Shaping a minibinder for bovine LY86

The surface of bovine LY86 covered by this binder is a patch of beta strands and flanking loops, rich in hydrophobic and aromatic side chains. The starting design, an 80-residue minibinder, lays its first helix across the patch and pairs a short strand with one of the target's.

Target sequence: MKGFAAALLIWTLLSPRRAGGEAWPTHTACRNGNLQVLYQSCDPLQDFGFSVDQCARQLKPNINIRFGMVLREDIEQLFLDVALFSKGLSILNFSYPVCEVDLPKFSFCGRRKGEQIYYAGPINNPGFEIPEGDYQVLLELYNQDHATVACANATVLYS

Starting binder: QSELSEAEFFIIYQLLFFFFFFFFGGNPKPKVTLNLPKEYQELFQEFLDDMFDNPEDFKKNFEKHFKKFEKKYKKIKKKQ

Modelled complex:
């Protein structure tokens, strides 16, 4: 049994169902020296598991990520919205299609409500460098019906 | 926000570049909104246009293209 799969099962079974609107816990996606990547679900209905296998100022081209969740909505199509914040204000927003009918890039594309999805695999990058500073990124996945599939407040702390 | 720091320029450049190559292979351009002065918006629009026109060149020559746009960014910042 893989540690991420076991952690995902524990996470989904032990995570409280929100009745009173309390915030989900903040998780550490990776930590190394002065660099930390944290995330917190901003979806009021569920939390999710995420980790990354590199935590360094200079990222190597083959980053492996893991994420897992139980779908509350069908994902025939899936879109990602990203917002980068500086000093409490959004300075960049962009949207990108993750799953399209004609271009299903990931095995989880097209899965249905009630299914568990899990991704473990590489993300290509050109050798990114993380500048010193604190960065906040809001990531939201939503489907063809504009229903939220996942929401994350991510914080990158690099001193 | 009226200014864009070097760190902010660098992270925006890399986020856009990363997401383009993550979905490279016929994906549409991302919809991008920048809450920054017009000159910075025009800079990043030029970057996106060039990258979508010549994706393999951008991928192979990351440093060359970054230096080109960093130089343009610094000219805009100087005029502030």
């Amino acid at each position: 049994m893989k540690g991420f799969a076991a952690a995902l099962l524990i996470w989904t079974l032990l995570s409280p169902r929100r009745a009173g609107g309390e915030a989900w816990p903040t998780h550490t996606a990776c930590r190394n020296g002065n660099l930390q990547v944290l995330y917190q679900s901003c979806d009021p209905l569920q939390d999710f598991g995420f980790s990354v296998d590199q935590c360094a100022r200079q990222l190597k081209p083959n980053i492996n990520i893991r994420f897992g969740m139980v779908l509350r909505e069908d994902i025939e199509q899936l879109f990602l919205d990203v917002a980068l914040f500086s000093k409490g204000l959004s300075i960049l927003n962009f949207s990108y299609p993750v799953c399209e009918v004609d271009l299903p890039k990931f095995s989880f594309c097209g899965r249905r409500k009630g299914e568990q999805i899990y991704y473990a695999g590489p993300i290509n990058n050109p050798g990114f460098e993380i500048p010193e500073g604190d960065y906040q990124v809001l990531l939201e996945l939503y489907n063809q019906d504009h229903a939220t599939v996942a929401c994350a407040n991510a914080t990158v702390l690099y001193s | 926000q009226s200014e864009l720091s070097e760190a902010e320029f660098f992270i925006i450049y890399q986020l856009l570049f990363f997401f383009f190559f993550f979905f490279f292979g016929g994906n549409p351009k991302p919809k991008v909104t920048l809450n920054l002065p017009k000159e910075y918006q025009e800079l990043f629009q030029e970057f996106l246009d060039d990258m979508f026109d010549n994706p393999e060149d951008f991928k192979k020559n990351f440093e060359k293209h970054f230096k080109k746009f960093e130089k343009k960014y610094k000219k805009i910042k100087k005029k502030q």

Every structure and binding outcome here comes from computation, not experiment. Mutations are always in the binder, and each mutant is compared with the working design, the best one so far. Residues cited with numbers of 80 or higher belong to the target.

1. The thing to know about p.Asn35Asp with p.Phe62Ala is that the pair greatly weakens the predicted interaction. In the loop after the binder's strand, Asp35 keeps the backbone pairing with target Ile91 but loses asparagine's hydrogen bond to the Ser90 backbone, plausibly because aspartate's side chain cannot donate one. Ala62, in the fourth helix, gives up a faint contact with target Pro126.

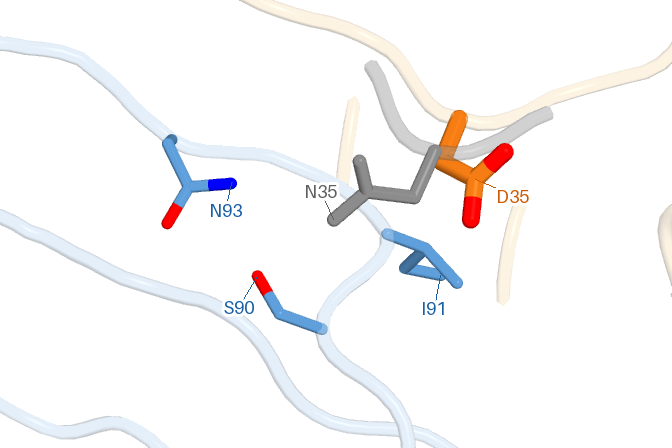
The p.Asn35Asp site beside target Ser90, Ile91 and Asn93, with the old side chain gray, the new one orange and target residues blue. Dashes in these pictures mark polar contacts in a single prediction; some don't hold up in repeat predictions, and the text doesn't count them.

2. Following p.Glu8Leu, p.Leu15Ile, p.Leu16Ile and p.Pro30Glu, predicted binding is sharply reduced. Originally, Glu8 hydrogen-bonds to target Ser86, the helix leucines rest on Leu84 and Phe94, and Pro30 meets Tyr96. The mutant cannot be placed reliably, so its contacts are unknown, though beta-branched isoleucines may fit the helix poorly.

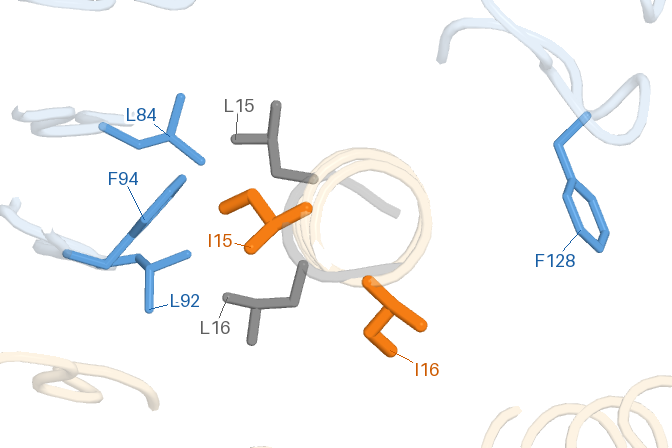
The p.Leu15Ile and p.Leu16Ile sites with target Leu84, Leu92, Phe94 and Phe128.

3. Taken together, p.Ala7Gln, p.Glu8Phe, p.Leu15Tyr and p.Phe23Tyr appear to strongly disfavor modelled binding. All enlarge helix residues that face the target, near Pro131, Ser86, Leu84 and Tyr96 respectively. Crowding is a reasonable guess, but there is no dependable bound structure to check.

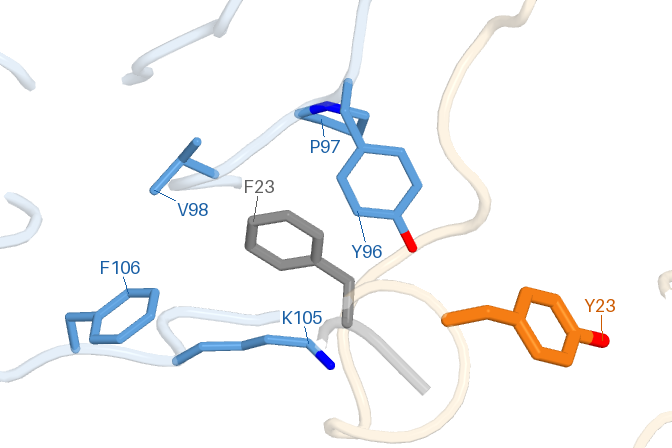
The p.Phe23Tyr mutation, laid onto the earlier design's pose, near target Tyr96, Val98, Lys105 and Phe106.

4. After p.Glu8Leu and p.Gln14Trp, the binder is expected to hold the target far more loosely than the working design does. Its position becomes uncertain. Glu8 and Gln14 hydrogen-bond to target Ser86 and the Glu129 backbone, and greasy replacements may remove bonds that help locate the helix.

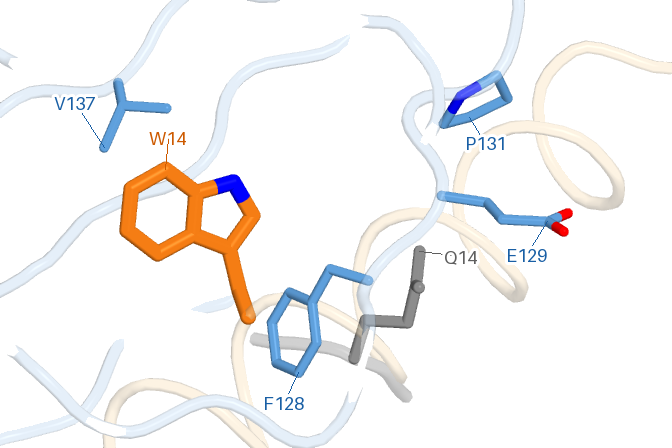
The p.Gln14Trp mutation, overlaid on the earlier design's pose, with target Phe128, Glu129 and Pro131.

5. So here's the deal with p.Phe22Val plus p.Thr33Ser: this mutant is predicted to bind better. Phe22 lies against target Phe106 and Ile123, whereas the smaller valine only grazes Asn124. Ser33 preserves the backbone pairing with target Asn93. The contacts do not explain the gain, but both mutations join the working design.

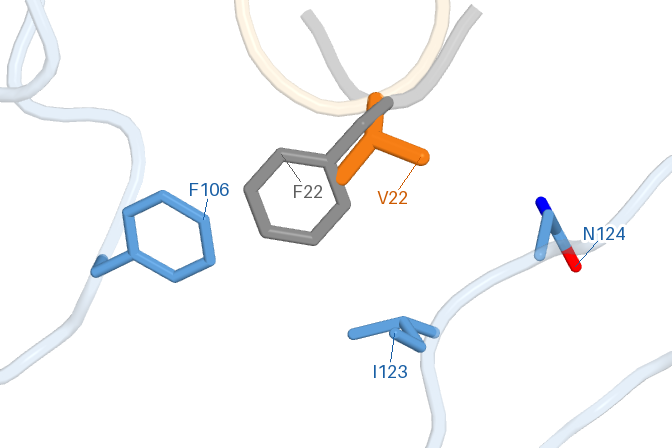
The p.Phe22Val site with target Phe106, Ile123 and Asn124.

6. In terms of predicted binding, p.Pro28Lys with p.Phe69Tyr puts the binder on par with the working design. Loop residue 28 trades contact with target Pro97 for a salt bridge to Glu100, while helix residue 69 makes no lasting contact either way. Water competes for exposed charges, which may limit the bridge's value. Neither mutation is kept here.

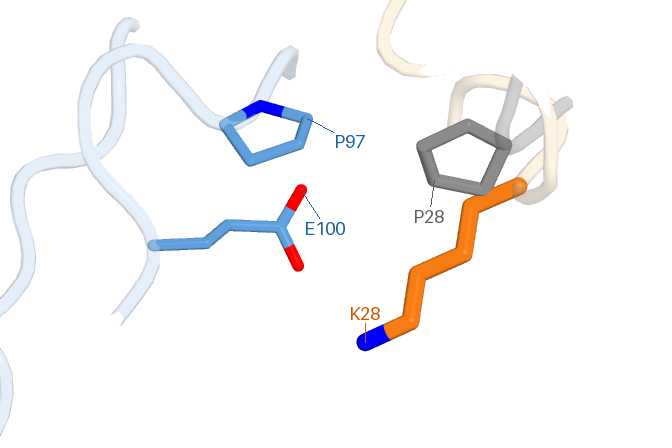
The p.Pro28Lys site with target Pro97 and Glu100.

7. The thing to know about p.Phe21Leu, p.Pro28Lys, p.Leu34Phe and p.Phe62Tyr is that together they strengthen the predicted interaction. Leu21 brushes the target's Asn124 to Pro126 stretch, Lys28 bridges to Glu100, and Phe34 puts a larger side chain on Leu92. Tyr62 settles against target Pro126 and Phe128, where phenylalanine hardly reached, and binder Phe17 also gains Phe128. Fuller coverage of that loop may help, although no mutation can be credited alone. All four enter the working design.

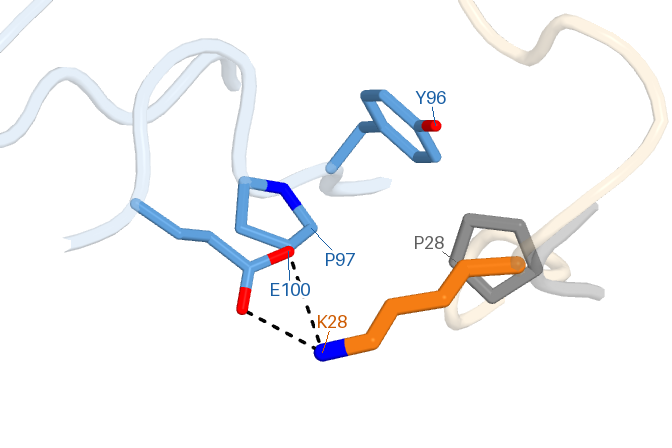
The p.Pro28Lys site with target Tyr96, Pro97 and Glu100.

8. Following p.Phe18Met and p.Phe23Leu, computed binding is essentially unaltered. Met18 keeps target Ile123 but loses Phe128, and residue 23 leaves Leu80, Tyr96, Val98 and Phe106 for Ile123. Binder Phe20 now reaches target Phe94 and Tyr96, perhaps compensating. The working design stays as it is.

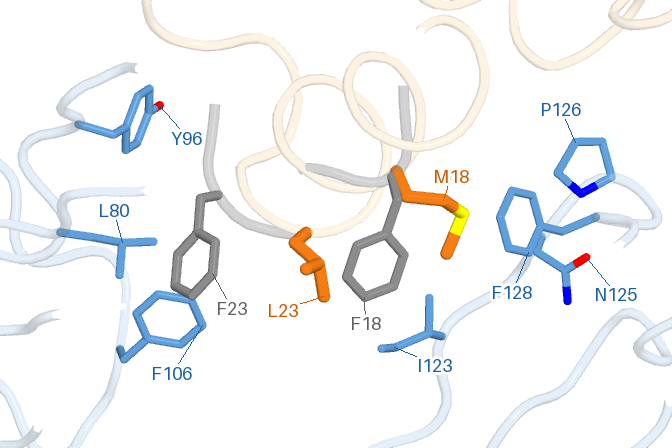
The p.Phe18Met and p.Phe23Leu sites with target Leu80, Tyr96, Phe106, Ile123 and Phe128.

9. Taken as a pair, p.Phe23Leu and p.Lys28Pro appear binding-neutral in the model. Leu23 only skims target Phe106, and binder Phe20 again steps in. Pro28 swaps the Glu100 salt bridge for contact with target Tyr96 and Pro97, suggesting that the bridge is dispensable. Neither change is carried forward.

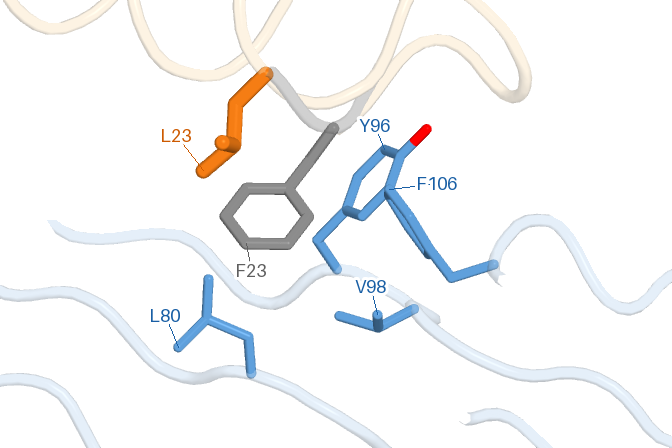
The p.Phe23Leu site with target Leu80, Tyr96, Val98 and Phe106.

10. After p.Gln1Met, p.Ile11Leu, p.Phe19Met and p.Leu21Phe, the predicted grip is far looser than the working design's. Residues 1 and 21 fall out of contact, while Leu11 keeps isoleucine's partners and adds target Phe128. A likely contributor is position 19: phenylalanine spans target Leu80, Val82, Phe94 and Leu139, but the slimmer methionine retains only Phe94.

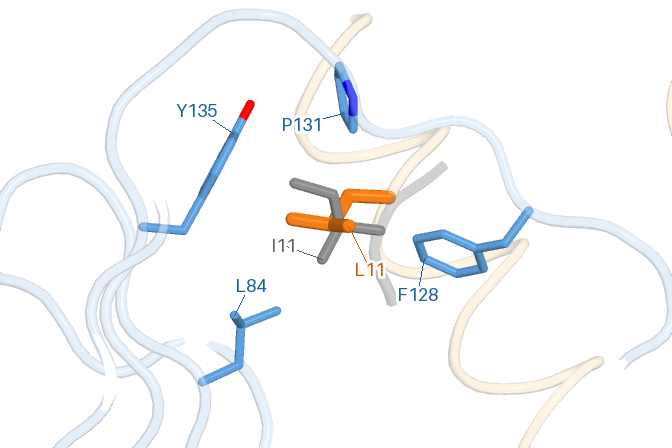
The p.Ile11Leu site with target Leu84, Phe128, Pro131 and Tyr135.

11. Here's the deal with p.Lys28Trp plus p.Lys31Met: the mutant is predicted to bind much worse. Trp28 exchanges the salt bridge for contact with target Tyr96, Pro97 and Leu103, and Met31 still pairs with the Ser95 backbone. Binder Phe24 loses target Phe94 and Tyr96, so the bulky ring may disturb neighboring packing.

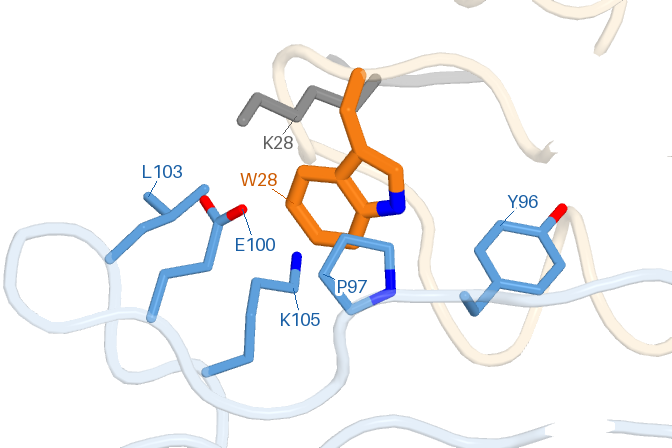
The p.Lys28Trp site with target Tyr96, Pro97, Glu100 and Leu103.

12. For predicted binding, p.Pro30Ile with p.Ser33Glu makes the binder far inferior to the working design. Residue 30 shifts from target Phe94 to Tyr96, and Glu33 keeps its backbone bond to Asn93. Binder Leu16 and Phe18 lose target Leu92 and Phe128, respectively. Proline's rigidity may help align the strand and helix, though the new charge could also matter.

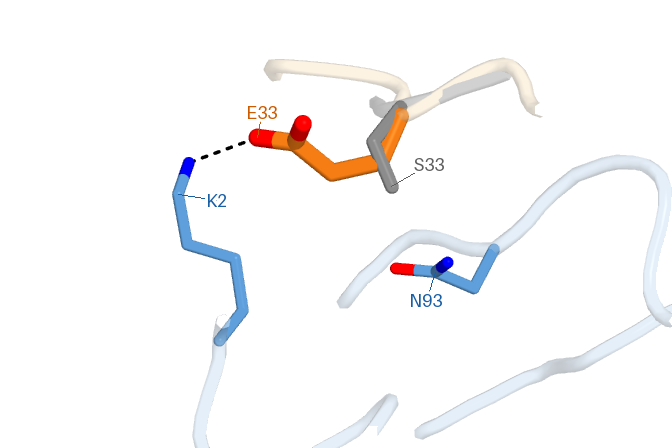
The p.Ser33Glu site with the target's Lys2 and Asn93.

13. The thing to know about p.Leu16Ala, p.Phe17Leu, p.Leu21Met and p.Tyr62Val is that they greatly weaken the modelled interaction. Ala16 no longer reaches target Leu92 or Phe94, and Val62 loses Phe128. Leu17 keeps its partners and Met21 rests on target Asn124 and Pro126, apparently too little to offset the lost hydrophobic bulk.

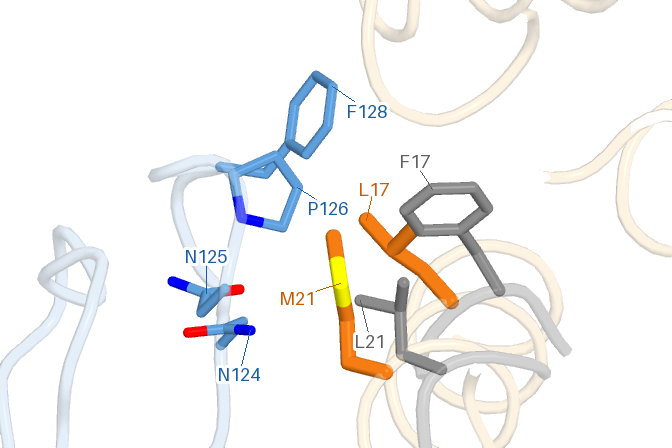
The p.Phe17Leu and p.Leu21Met sites with target Asn124, Asn125, Pro126 and Phe128.

14. Following p.Phe24Trp and p.Lys28Ile, predicted binding is reduced. Phe24 sits against target Phe94 and Tyr96 and hydrogen-bonds to the latter through its backbone. Tryptophan, perhaps too large, makes no lasting contact. Ile28 leaves target Glu100 for Tyr96 and Pro97, much as proline does in the neutral ninth mutant, which casts suspicion on Trp24.

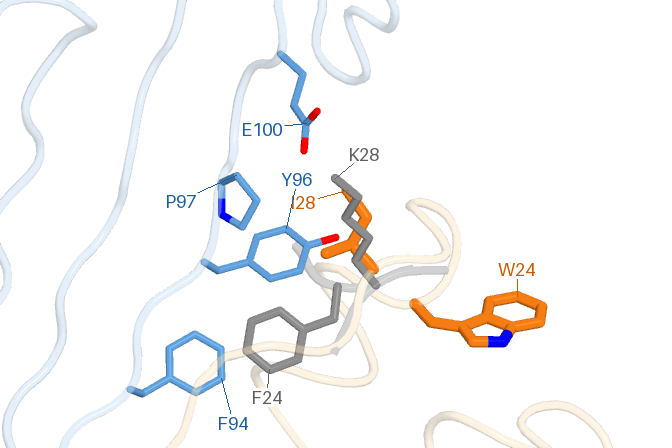
The p.Phe24Trp and p.Lys28Ile sites with target Phe94, Tyr96, Pro97 and Glu100.

15. Taken together, p.Ile12Val and p.Phe19Met appear to disfavor computed binding. Val12 still touches target Ile91, but Met19 again abandons Leu80, Val82 and Leu139. The repeat suggests that this hydrophobic patch suits a broad ring better than a flexible chain.

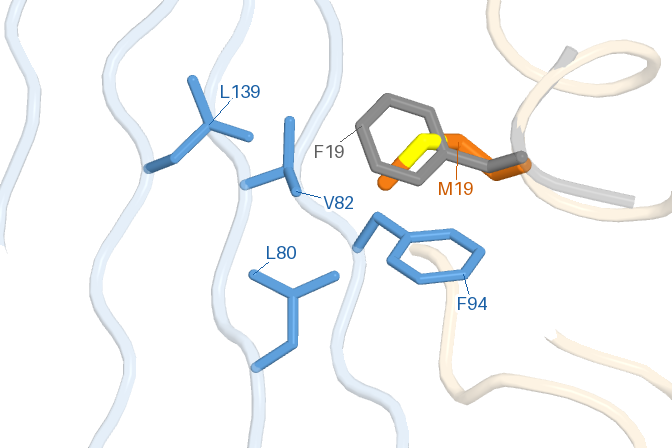
The p.Phe19Met site with target Leu80, Val82, Phe94 and Leu139.

16. After p.Ala7Lys and p.Lys31Val, the binder is expected to hold on more loosely than the working design does. Lys7 meets target Pro131 as alanine does, but Val31 loses the backbone hydrogen bond to Ser95. The strand pairing may be fraying at that end.

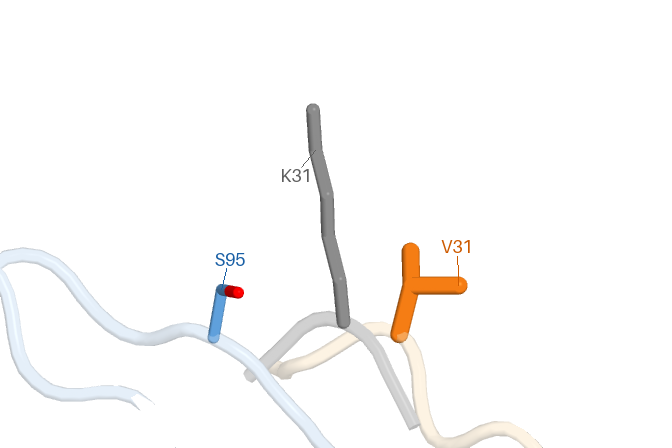
The p.Lys31Val site with target Ser95.

17. So here's the deal with p.Glu8Ser plus p.Ile11Val: predicted binding is much worse. Ser8 loses the hydrogen bond to target Ser86 and scarcely reaches Ile91, while Val11 keeps Leu84 and Tyr135 but drops Pro131. Both side chains may simply be too short.

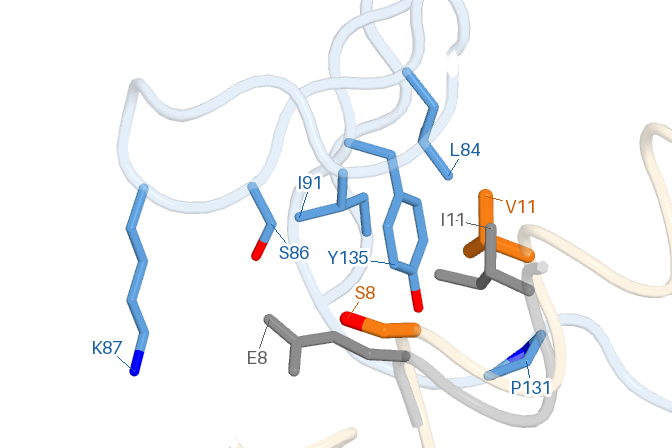
The p.Glu8Ser and p.Ile11Val sites with target Leu84, Ser86, Ile91, Pro131 and Tyr135.

18. In terms of modelled binding, p.Gln1Arg, p.Ile11Leu, p.Lys31Met and p.Ser33Ile make the binder inferior to the working design. Arg1 and Leu11 keep their partners, and Ile33 adds packing against target Asn93. However, Met31 loses its backbone bond to target Ser95, and binder Leu16 comes off Leu92 and Phe94, losses that may outweigh the addition.

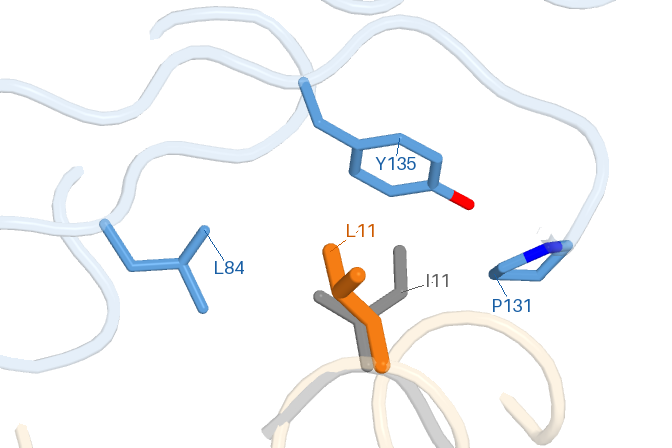
The p.Ile11Leu site with target Leu84, Pro131 and Tyr135.

The best design overall is the seventh mutant, carrying p.Phe21Leu, p.Phe22Val, p.Pro28Lys, p.Thr33Ser, p.Leu34Phe and p.Phe62Tyr. It is predicted to bind far better than the start, with a confidently modelled interface.

Final binder: QSELSEAEFFIIYQLLFFFFLVFFGGNKKPKVSFNLPKEYQELFQEFLDDMFDNPEDFKKNYEKHFKKFEKKYKKIKKKQ

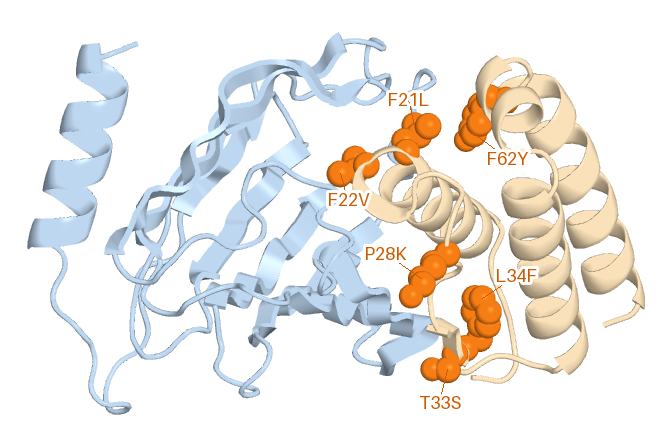
The final complex, with the target pale blue, the binder pale orange and side chains that differ from the start as orange spheres.

What does LY86 want from a binder? Since mutations always come in groups here, each preference is an inference. The predictions favor a hydrophobic helix face: Ile11 against target Leu84, Pro131 and Tyr135, Leu16 against Leu92 and Phe94, Phe19 across Leu80, Val82, Phe94 and Leu139, and Phe24 against Phe94 and Tyr96. They also favor aromatic rings at binder positions 17 and 62 over target Pro126 and Phe128.

Around that core, the predictions favor hydrogen-bonding side chains at binder Glu8, Gln14 and Asn35, a proline at 30, and backbone pairing from binder positions 31, 33 and 35 to target Ser95, Asn93 and Ile91. They tolerate methionine at binder position 18, leucine at 23 and proline at 28. They disfavor combinations that trim the core side chains, put tryptophan at 14, 24 or 28, replace Glu8 or loosen the strand pairing.